Q: The target is an XRE family transcriptional regulator from Enterobacterales: MKQQPRDLVQNITQPDDNLFSELGFSDGEAARLQAESDREIALLINMKKQMMTEIAQWMQAQAIRQVDAAAIMHISRPRVSDVVNLKTEKFTLDALIGMATSIGKKVHLVVE

The starting binder is a nanobody, numbered sequentially along its chain: QVQLVESGGGSVQAGGSLRLSCAASGSTLTIVFYGWFRQAPGKEREGVAALDRLRDAAYYANSVKGRFTVSLDNAKNTVYLQMNSLKPEDTALYYCAAQVVLLNDSGPLKYYTYWGQGTQVTVSA

The two are predicted to dock like this:
Amino acid sequence: MKQQPRDLVQNITQPDDNLFSELGFSDGEAARLQAESDREIALLINMKKQMMTEIAQWMQAQAIRQVDAAAIMHISRPRVSDVVNLKTEKFTLDALIGMATSIGKKVHLVVE
Amino acid sequence: QVQLVESGGGSVQAGGSLRLSCAASGSTLTIVFYGWFRQAPGKEREGVAALDRLRDAAYYANSVKGRFTVSLDNAKNTVYLQMNSLKPEDTALYYCAAQVVLLNDSGPLKYYTYWGQGTQVTVSA
Repeated sequence: MKQQPRDLVQNITQPDDNLFSELGFSDGEAARLQAESDREIALLINMKKQMMTEIAQWMQAQAIRQVDAAAIMHISRPRVSDVVNLKTEKFTLDALIGMATSIGKKVHLVVE
Repeated sequence: QVQLVESGGGSVQAGGSLRLSCAASGSTLTIVFYGWFRQAPGKEREGVAALDRLRDAAYYANSVKGRFTVSLDNAKNTVYLQMNSLKPEDTALYYCAAQVVLLNDSGPLKYYTYWGQGTQVTVSA
């Protein structure tokens, strides 16, 4: 009898818990490390949003239905809907780059 | 939803080694940190080790530095805790944790932690 995966995933910690405090870092250093992590995560999310917005704008500009966009990008229609609704958590940046190149976009990395 | 299943716990003599595994499944793309925590009877839960998935950086509690190593196999979504030079004080229920970012349309990023049920580690003198 198996009661493990769903029964084991229950304890969601309140937002804004500081992992570094739980590891024993001082309050000042824990706050600094958390702020650095927050900035990096926000950057990743914003990069994904930028890519997804470009795909959605291409669909609008070309009057492309979601079913046709799905065929062009070789993904399911629900995944096209996820792109249009900016569900960043459902995509890697790699996947979004592949989708953008499938629709003819040129993707360039800029590091300043 | 993220699901975490720990394994690898057991009994070992002081000075011995154990390797804990934690297999993650579900919405694993949202995971930004993996962590190992422990709780001995009558004590509060404490952090042992954490791995920043994005920076590939590891962090350790002072009590385990040099003895424990956390690592990640991204292809298997499995995080490991290699525990060497074990001491009786390391006896505890060890929990795997995954910290995720949930999108918030109206505010700053919010972090939530999913927990496994734990695996027992017992170190005898």

A: All structures and binding effects here are computed, not measured.

Q: The first variant is Thr30Gly + Gln99Lys. In the binder, Thr30 of CDR1 rests against target Glu89, while Gln99 of CDR3 has no steady contact. How does the interaction change?

A: It is predicted to strengthen, and this becomes the template for further changes. Gly30 makes a backbone hydrogen bond with target Glu89, and Lys99 grazes target Asp17 and Leu19. Binder Val101 gains target Ile45, while binder Leu29 loses target Phe91 and Thr92. Either change could be responsible.

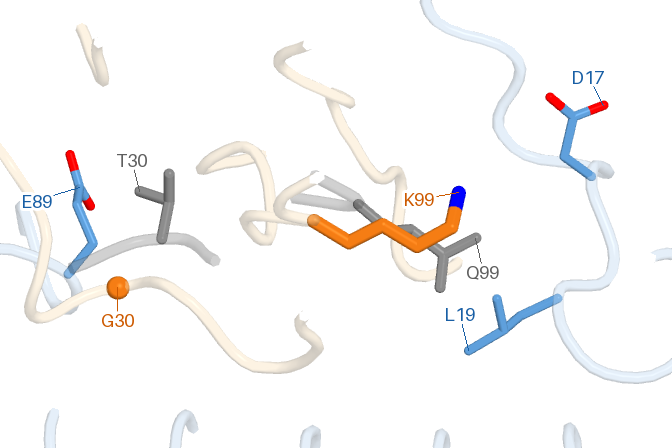
Thr30Gly + Gln99Lys near target Asp17, Leu19 and Glu89, with old side chains gray, new ones orange and target residues blue. Only one of the repeated predictions is pictured each time, with dashes for its possible hydrogen bonds; only those that persist from model to model count as bonds in the text.

Q: Asn104Tyr + Leu109Tyr alters CDR3, where Asn104 brushes target Lys49 and Leu109 lies against target Asp38 and Ile41. Is this a worse binder than the template?

A: Yes, it is predicted to bind worse. Tyr104 finds no steady partner, and Tyr109 sits farther along the target helix, at Ala42 and Ile45. Neither change is kept.

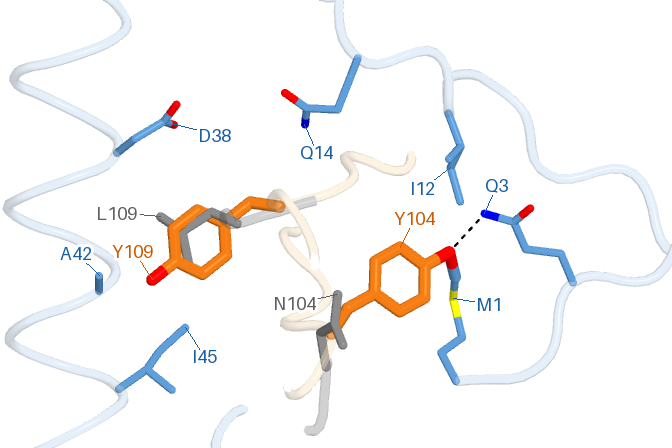
Asn104Tyr + Leu109Tyr with target Asp38, Ala42 and Ile45.

Q: Arg55Asp + Leu109Trp replaces that leucine and a CDR2 arginine salt-bridged to target Glu36 and Glu40. Is affinity lost or gained?

A: Predicted affinity drops sharply, and no reliable binding arrangement emerges. Aspartate would probably repel both glutamates, though the bulky tryptophan may also hurt.

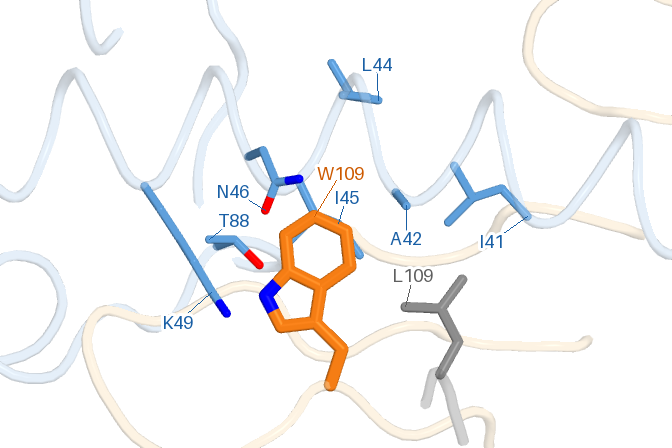
Leu109Trp overlaid on the template's pose, near target Ile41, Ala42 and Ile45.

Q: Binder Tyr59 in CDR2 contacts target Phe20 and Phe25, and Tyr112 in CDR3 skims target Asn11 and Thr13. After Tyr59Asn + Tyr112Ala, is binding more or less avid?

A: Far less avid, by prediction, with the binder's placement uncertain. Losing aromatic packing against the phenylalanines is a plausible cause, but two rings go at once.

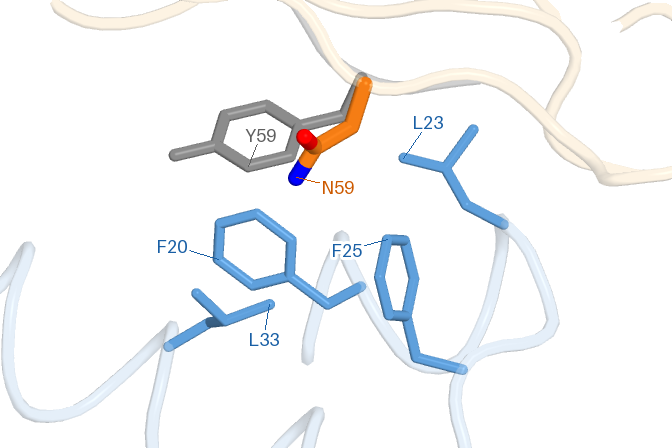
Tyr59Asn overlaid on the template's pose, near target Phe20 and Phe25.

Q: Ser27Pro + Tyr59Ser replaces the same CDR2 tyrosine and a CDR1 serine that just reaches target Lys90. Suppose I call it a better binder: do you agree?

A: I disagree; modelled binding is much worse, with no trustworthy contacts to read. Suspicion again falls on losing Tyr59, although proline could also distort CDR1.

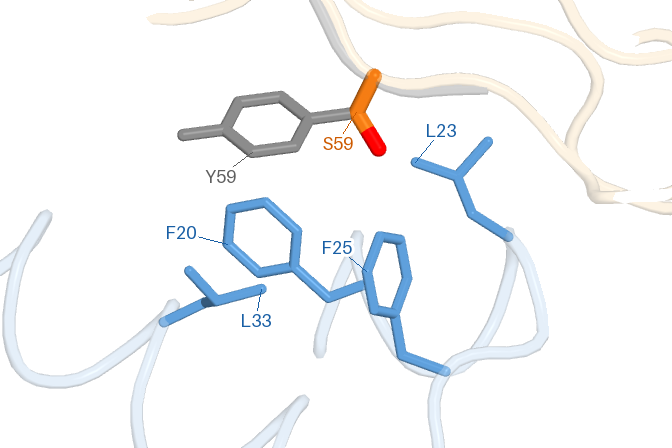
Tyr59Ser overlaid on the template's pose, near target Phe20 and Phe25.

Q: Binder Leu109 and Tyr111 both touch target Ile41 and Asp38, the tyrosine hydrogen-bonding to the latter. If we make Leu109Ile + Tyr111Ile, do we lose affinity?

A: Yes, computed affinity falls steeply. Without a dependable structure, the contacts cannot explain why.

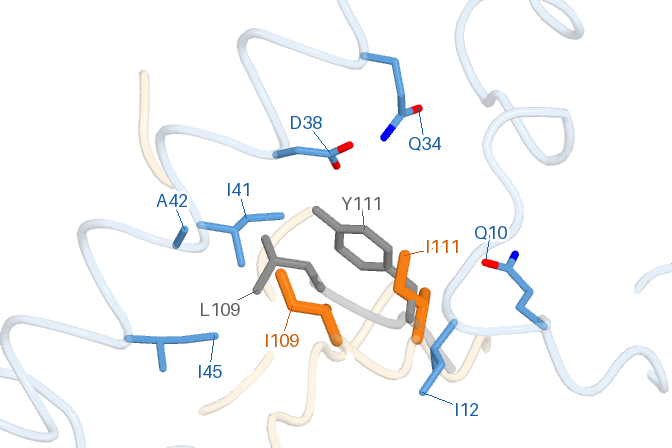
Leu109Ile + Tyr111Ile with target Ile12, Asp38 and Ile41.

Q: How does Leu109Tyr alone, replacing the leucine against target Asp38 and Ile41, alter the interaction?

A: The predicted interaction weakens, so the template stands. Tyr109 meets target Ala42 and Ile45 and hydrogen-bonds to the Ala42 backbone. Binder Leu29 regains target Phe91 and Thr92, while binder Arg55 loses its packing against target Glu36. The new contacts apparently fail to make up for leucine's fit.

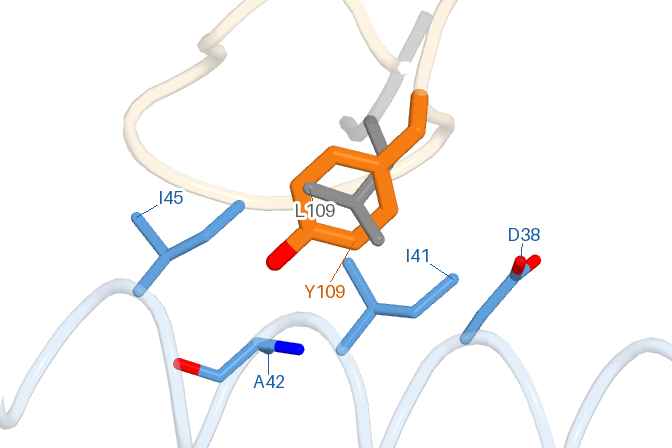
Leu109Tyr with target Asp38, Ile41, Ala42 and Ile45.

Q: Thr113 in CDR3 lightly touches target Asn11 and Thr13. Is the binder worse after Thr113Arg?

A: No, it is predicted to bind better and becomes the template. Arg113 forms a salt bridge with target Glu22, lies against target Ile12 and pairs backbones with target Gln10. The binder shifts: its Tyr114 meets target Val9 and its Trp115 hydrogen-bonds to Gln10, while its Gly30 loses the bond to target Glu89. Arginine probably suits this spot by combining a long nonpolar stem with a positive tip.

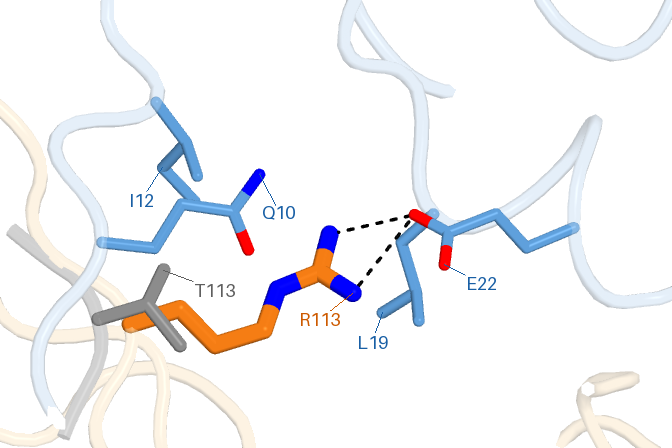
Thr113Arg with target Gln10, Ile12 and Glu22.

Q: Asp52 in CDR2 has no steady contact in this template. Does Asp52Arg lose or gain affinity?

A: Neither, as modelled; it is about equal and is not kept. Arg52 touches target Phe20 and Ser37 and forms salt bridges with target Glu36 and Glu40. Perhaps these add little because binder Arg55 already sits by those glutamates.

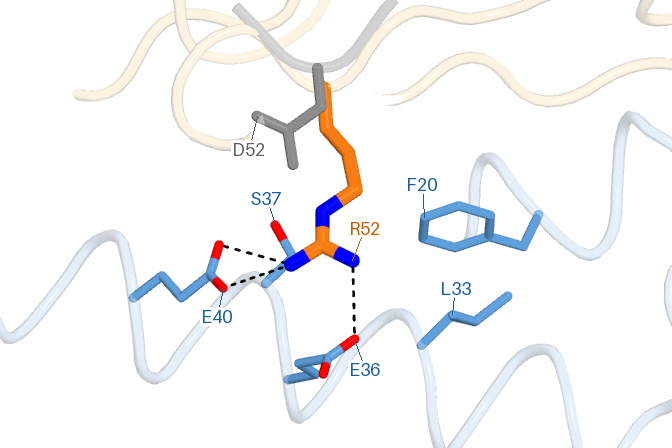
Asp52Arg with target Phe20, Glu36, Ser37 and Glu40.

Q: Binder Tyr59 now contacts target Phe20, Phe25 and Leu33, and binder Tyr112 contacts target Val9 and Asn11. Does Tyr59Leu + Tyr112Phe bind more or less avidly?

A: Much less avidly, the prediction says, and no convincing complex forms. Hydrophobicity alone may not replace the ring at 59, though every variant there carries a second change.

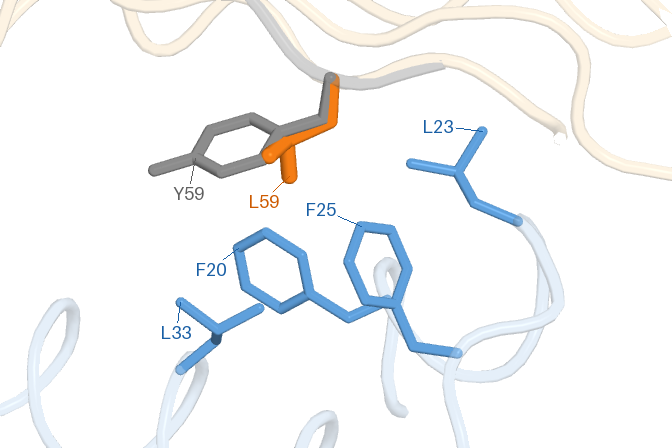
Tyr59Leu overlaid on the template's pose, near target Phe20, Phe25 and Leu33.

Q: Consider Ser27Thr + Tyr111Ala. Binder Ser27 now lacks a steady partner, while Tyr111 touches target Ile12, Thr13 and Ile41 and hydrogen-bonds to Asp38 and the Ile12 backbone. Would you agree with a claim that this variant binds better?

A: I agree; predicted binding improves, making this the template. Ala111 keeps the packing and backbone bond with target Ile12, and its backbone also bonds to target Thr13. Thr27 grazes target Glu89 and Lys90, binder Gly30 recovers its bond, and binder Lys99 forms a salt bridge with target Asp38. Removing the ring may free that aspartate for the lysine, but neither change is tested alone.

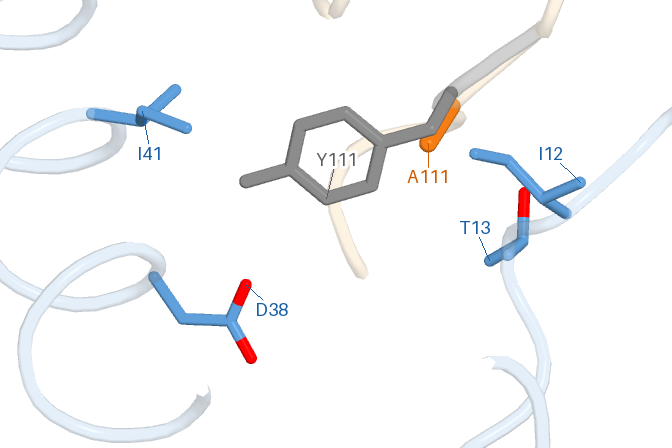
Tyr111Ala with target Ile12, Thr13, Asp38 and Ile41.

Q: Tyr114 in CDR3 leans on target Val9. Does Tyr114Leu cost affinity?

A: Yes, a large loss is predicted. Leu114 holds no steady contact, and the bridge from binder Lys99 to target Asp38 disappears, although binder Arg55 regains packing against target Glu36. Leucine seemingly lacks the reach or flat face to cover this target strand.

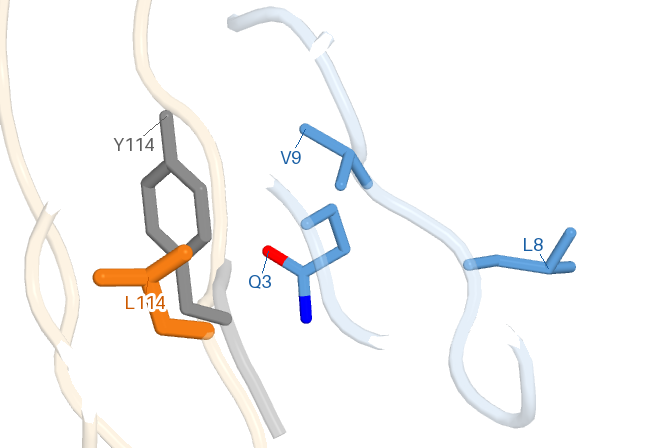
Tyr114Leu with target Leu8 and Val9.

Q: Binder Lys99 and Arg113 both touch target Ile12, and pair with target Asp38 and Glu22, respectively. What does Lys99Leu + Arg113Asp do to the interaction?

A: It is expected to weaken greatly, and the binder cannot be placed reliably. Charge is the likely reason: both salt bridges become impossible, and aspartate would face a glutamate.

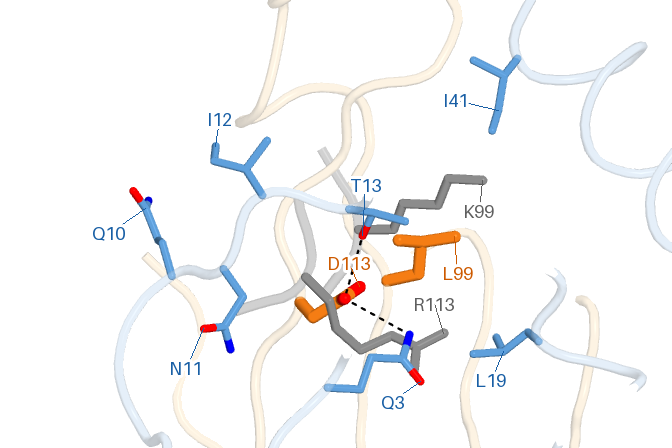
Lys99Leu + Arg113Asp overlaid on the template's pose, near target Gln10, Ile12 and Leu19.

Q: Phe33 in CDR1 nestles against target Leu19, Phe20 and Ser37, and binder Tyr112 against target Val9 and Asn11. Is Phe33Gln + Tyr112Lys worse than the template?

A: Yes, modelled binding is worse. Gln33 hydrogen-bonds to target Ser37 but gives up the hydrophobic contacts, and Lys112 has no lasting partner. Lost packing at either site could explain it.

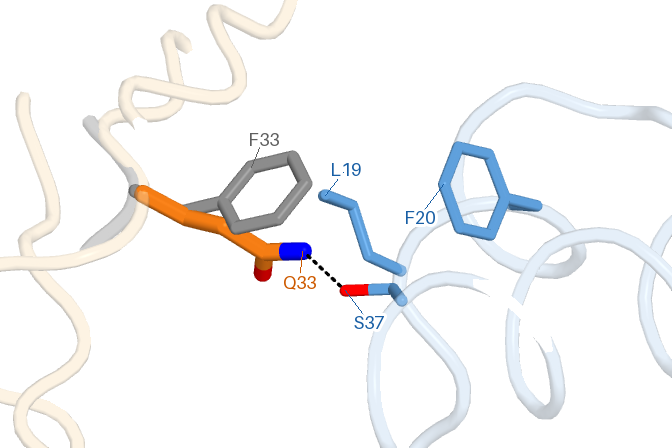
Phe33Gln with target Leu19, Phe20 and Ser37.

Q: Leu103Thr + Tyr112Lys repeats that lysine and replaces a CDR3 leucine lying among target Ile45, Lys49, Leu86 and Thr88. Does affinity rise or fall?

A: Predicted affinity falls. Thr103 hydrogen-bonds to target Leu86 and Thr88 but loses Ile45, Lys112 touches only target Asn11, and binder Lys99 loses its salt bridge. The added polar bonds apparently do not repay these losses.

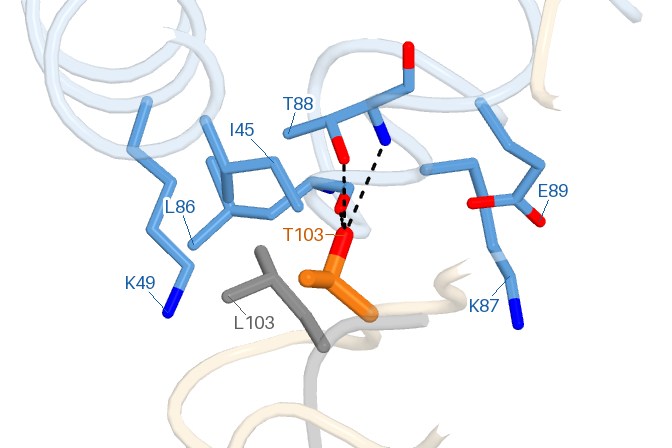
Leu103Thr with target Ile45, Lys49, Leu86 and Thr88.

Q: With Leu103Pro alone at that same site, is binding more or less avid?

A: Less avid, by prediction. Pro103 retains target Ile45 and Thr88 but loses Lys49 and Leu86, suggesting that leucine's reach matters.

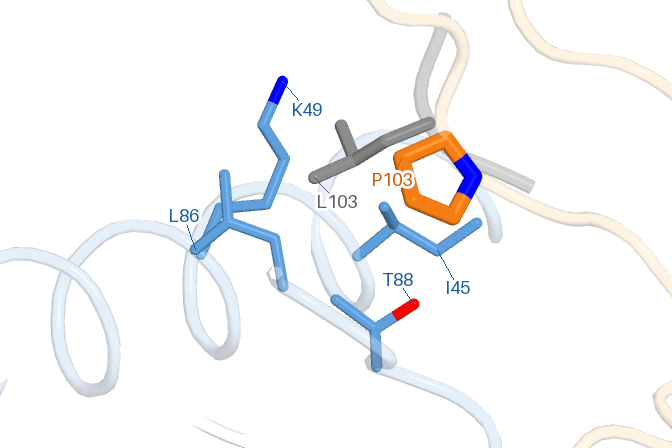
Leu103Pro with target Ile45, Lys49, Leu86 and Thr88.

Q: Which design is best overall?

A: The template carrying Ser27Thr + Thr30Gly + Gln99Lys + Tyr111Ala + Thr113Arg. It has a confidently modelled interface and is predicted to bind far better than the start: QVQLVESGGGSVQAGGSLRLSCAASGTTLGIVFYGWFRQAPGKEREGVAALDRLRDAAYYANSVKGRFTVSLDNAKNTVYLQMNSLKPEDTALYYCAAKVVLLNDSGPLKAYRYWGQGTQVTVSA

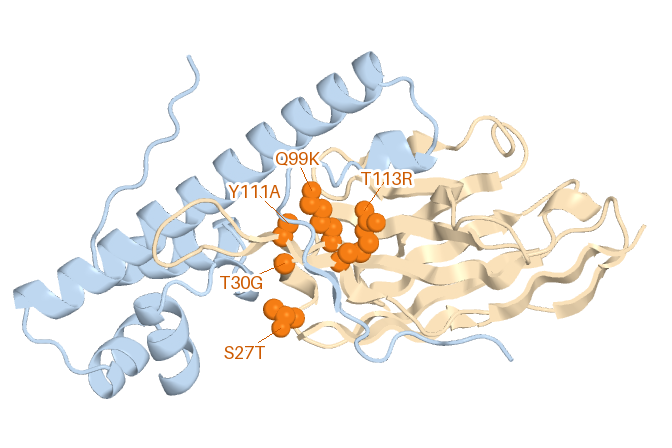
The final complex, with the target pale blue, the binder pale orange and side chains that differ from the start as orange spheres.

Q: What does this target want from a binder?

A: The predictions favor positive side chains facing its acids: binder Arg55 at target Glu36 and Glu40, Lys99 at target Asp38, and Arg113 at target Glu22. They favor aromatic rings at binder positions 33 and 59 around target Phe20, and at 114 against target Val9. Leucines at binder 103 and 109 suit the helix around target Ile45, while CDR3 pairs its backbone with target Leu8, Gln10 and Ile12, for which a small alanine suffices at binder 111. The evidence is cleanest at 103, 109, 113 and 114, where single changes isolate the effect.

They argue against acids at binder 55 or 113, bulky rings at 109, shorter side chains at 103, and removing the rings at 33, 59 or 114. Extra hydrogen bonds or salt bridges do not by themselves ensure better predicted binding, especially when they replace hydrophobic packing.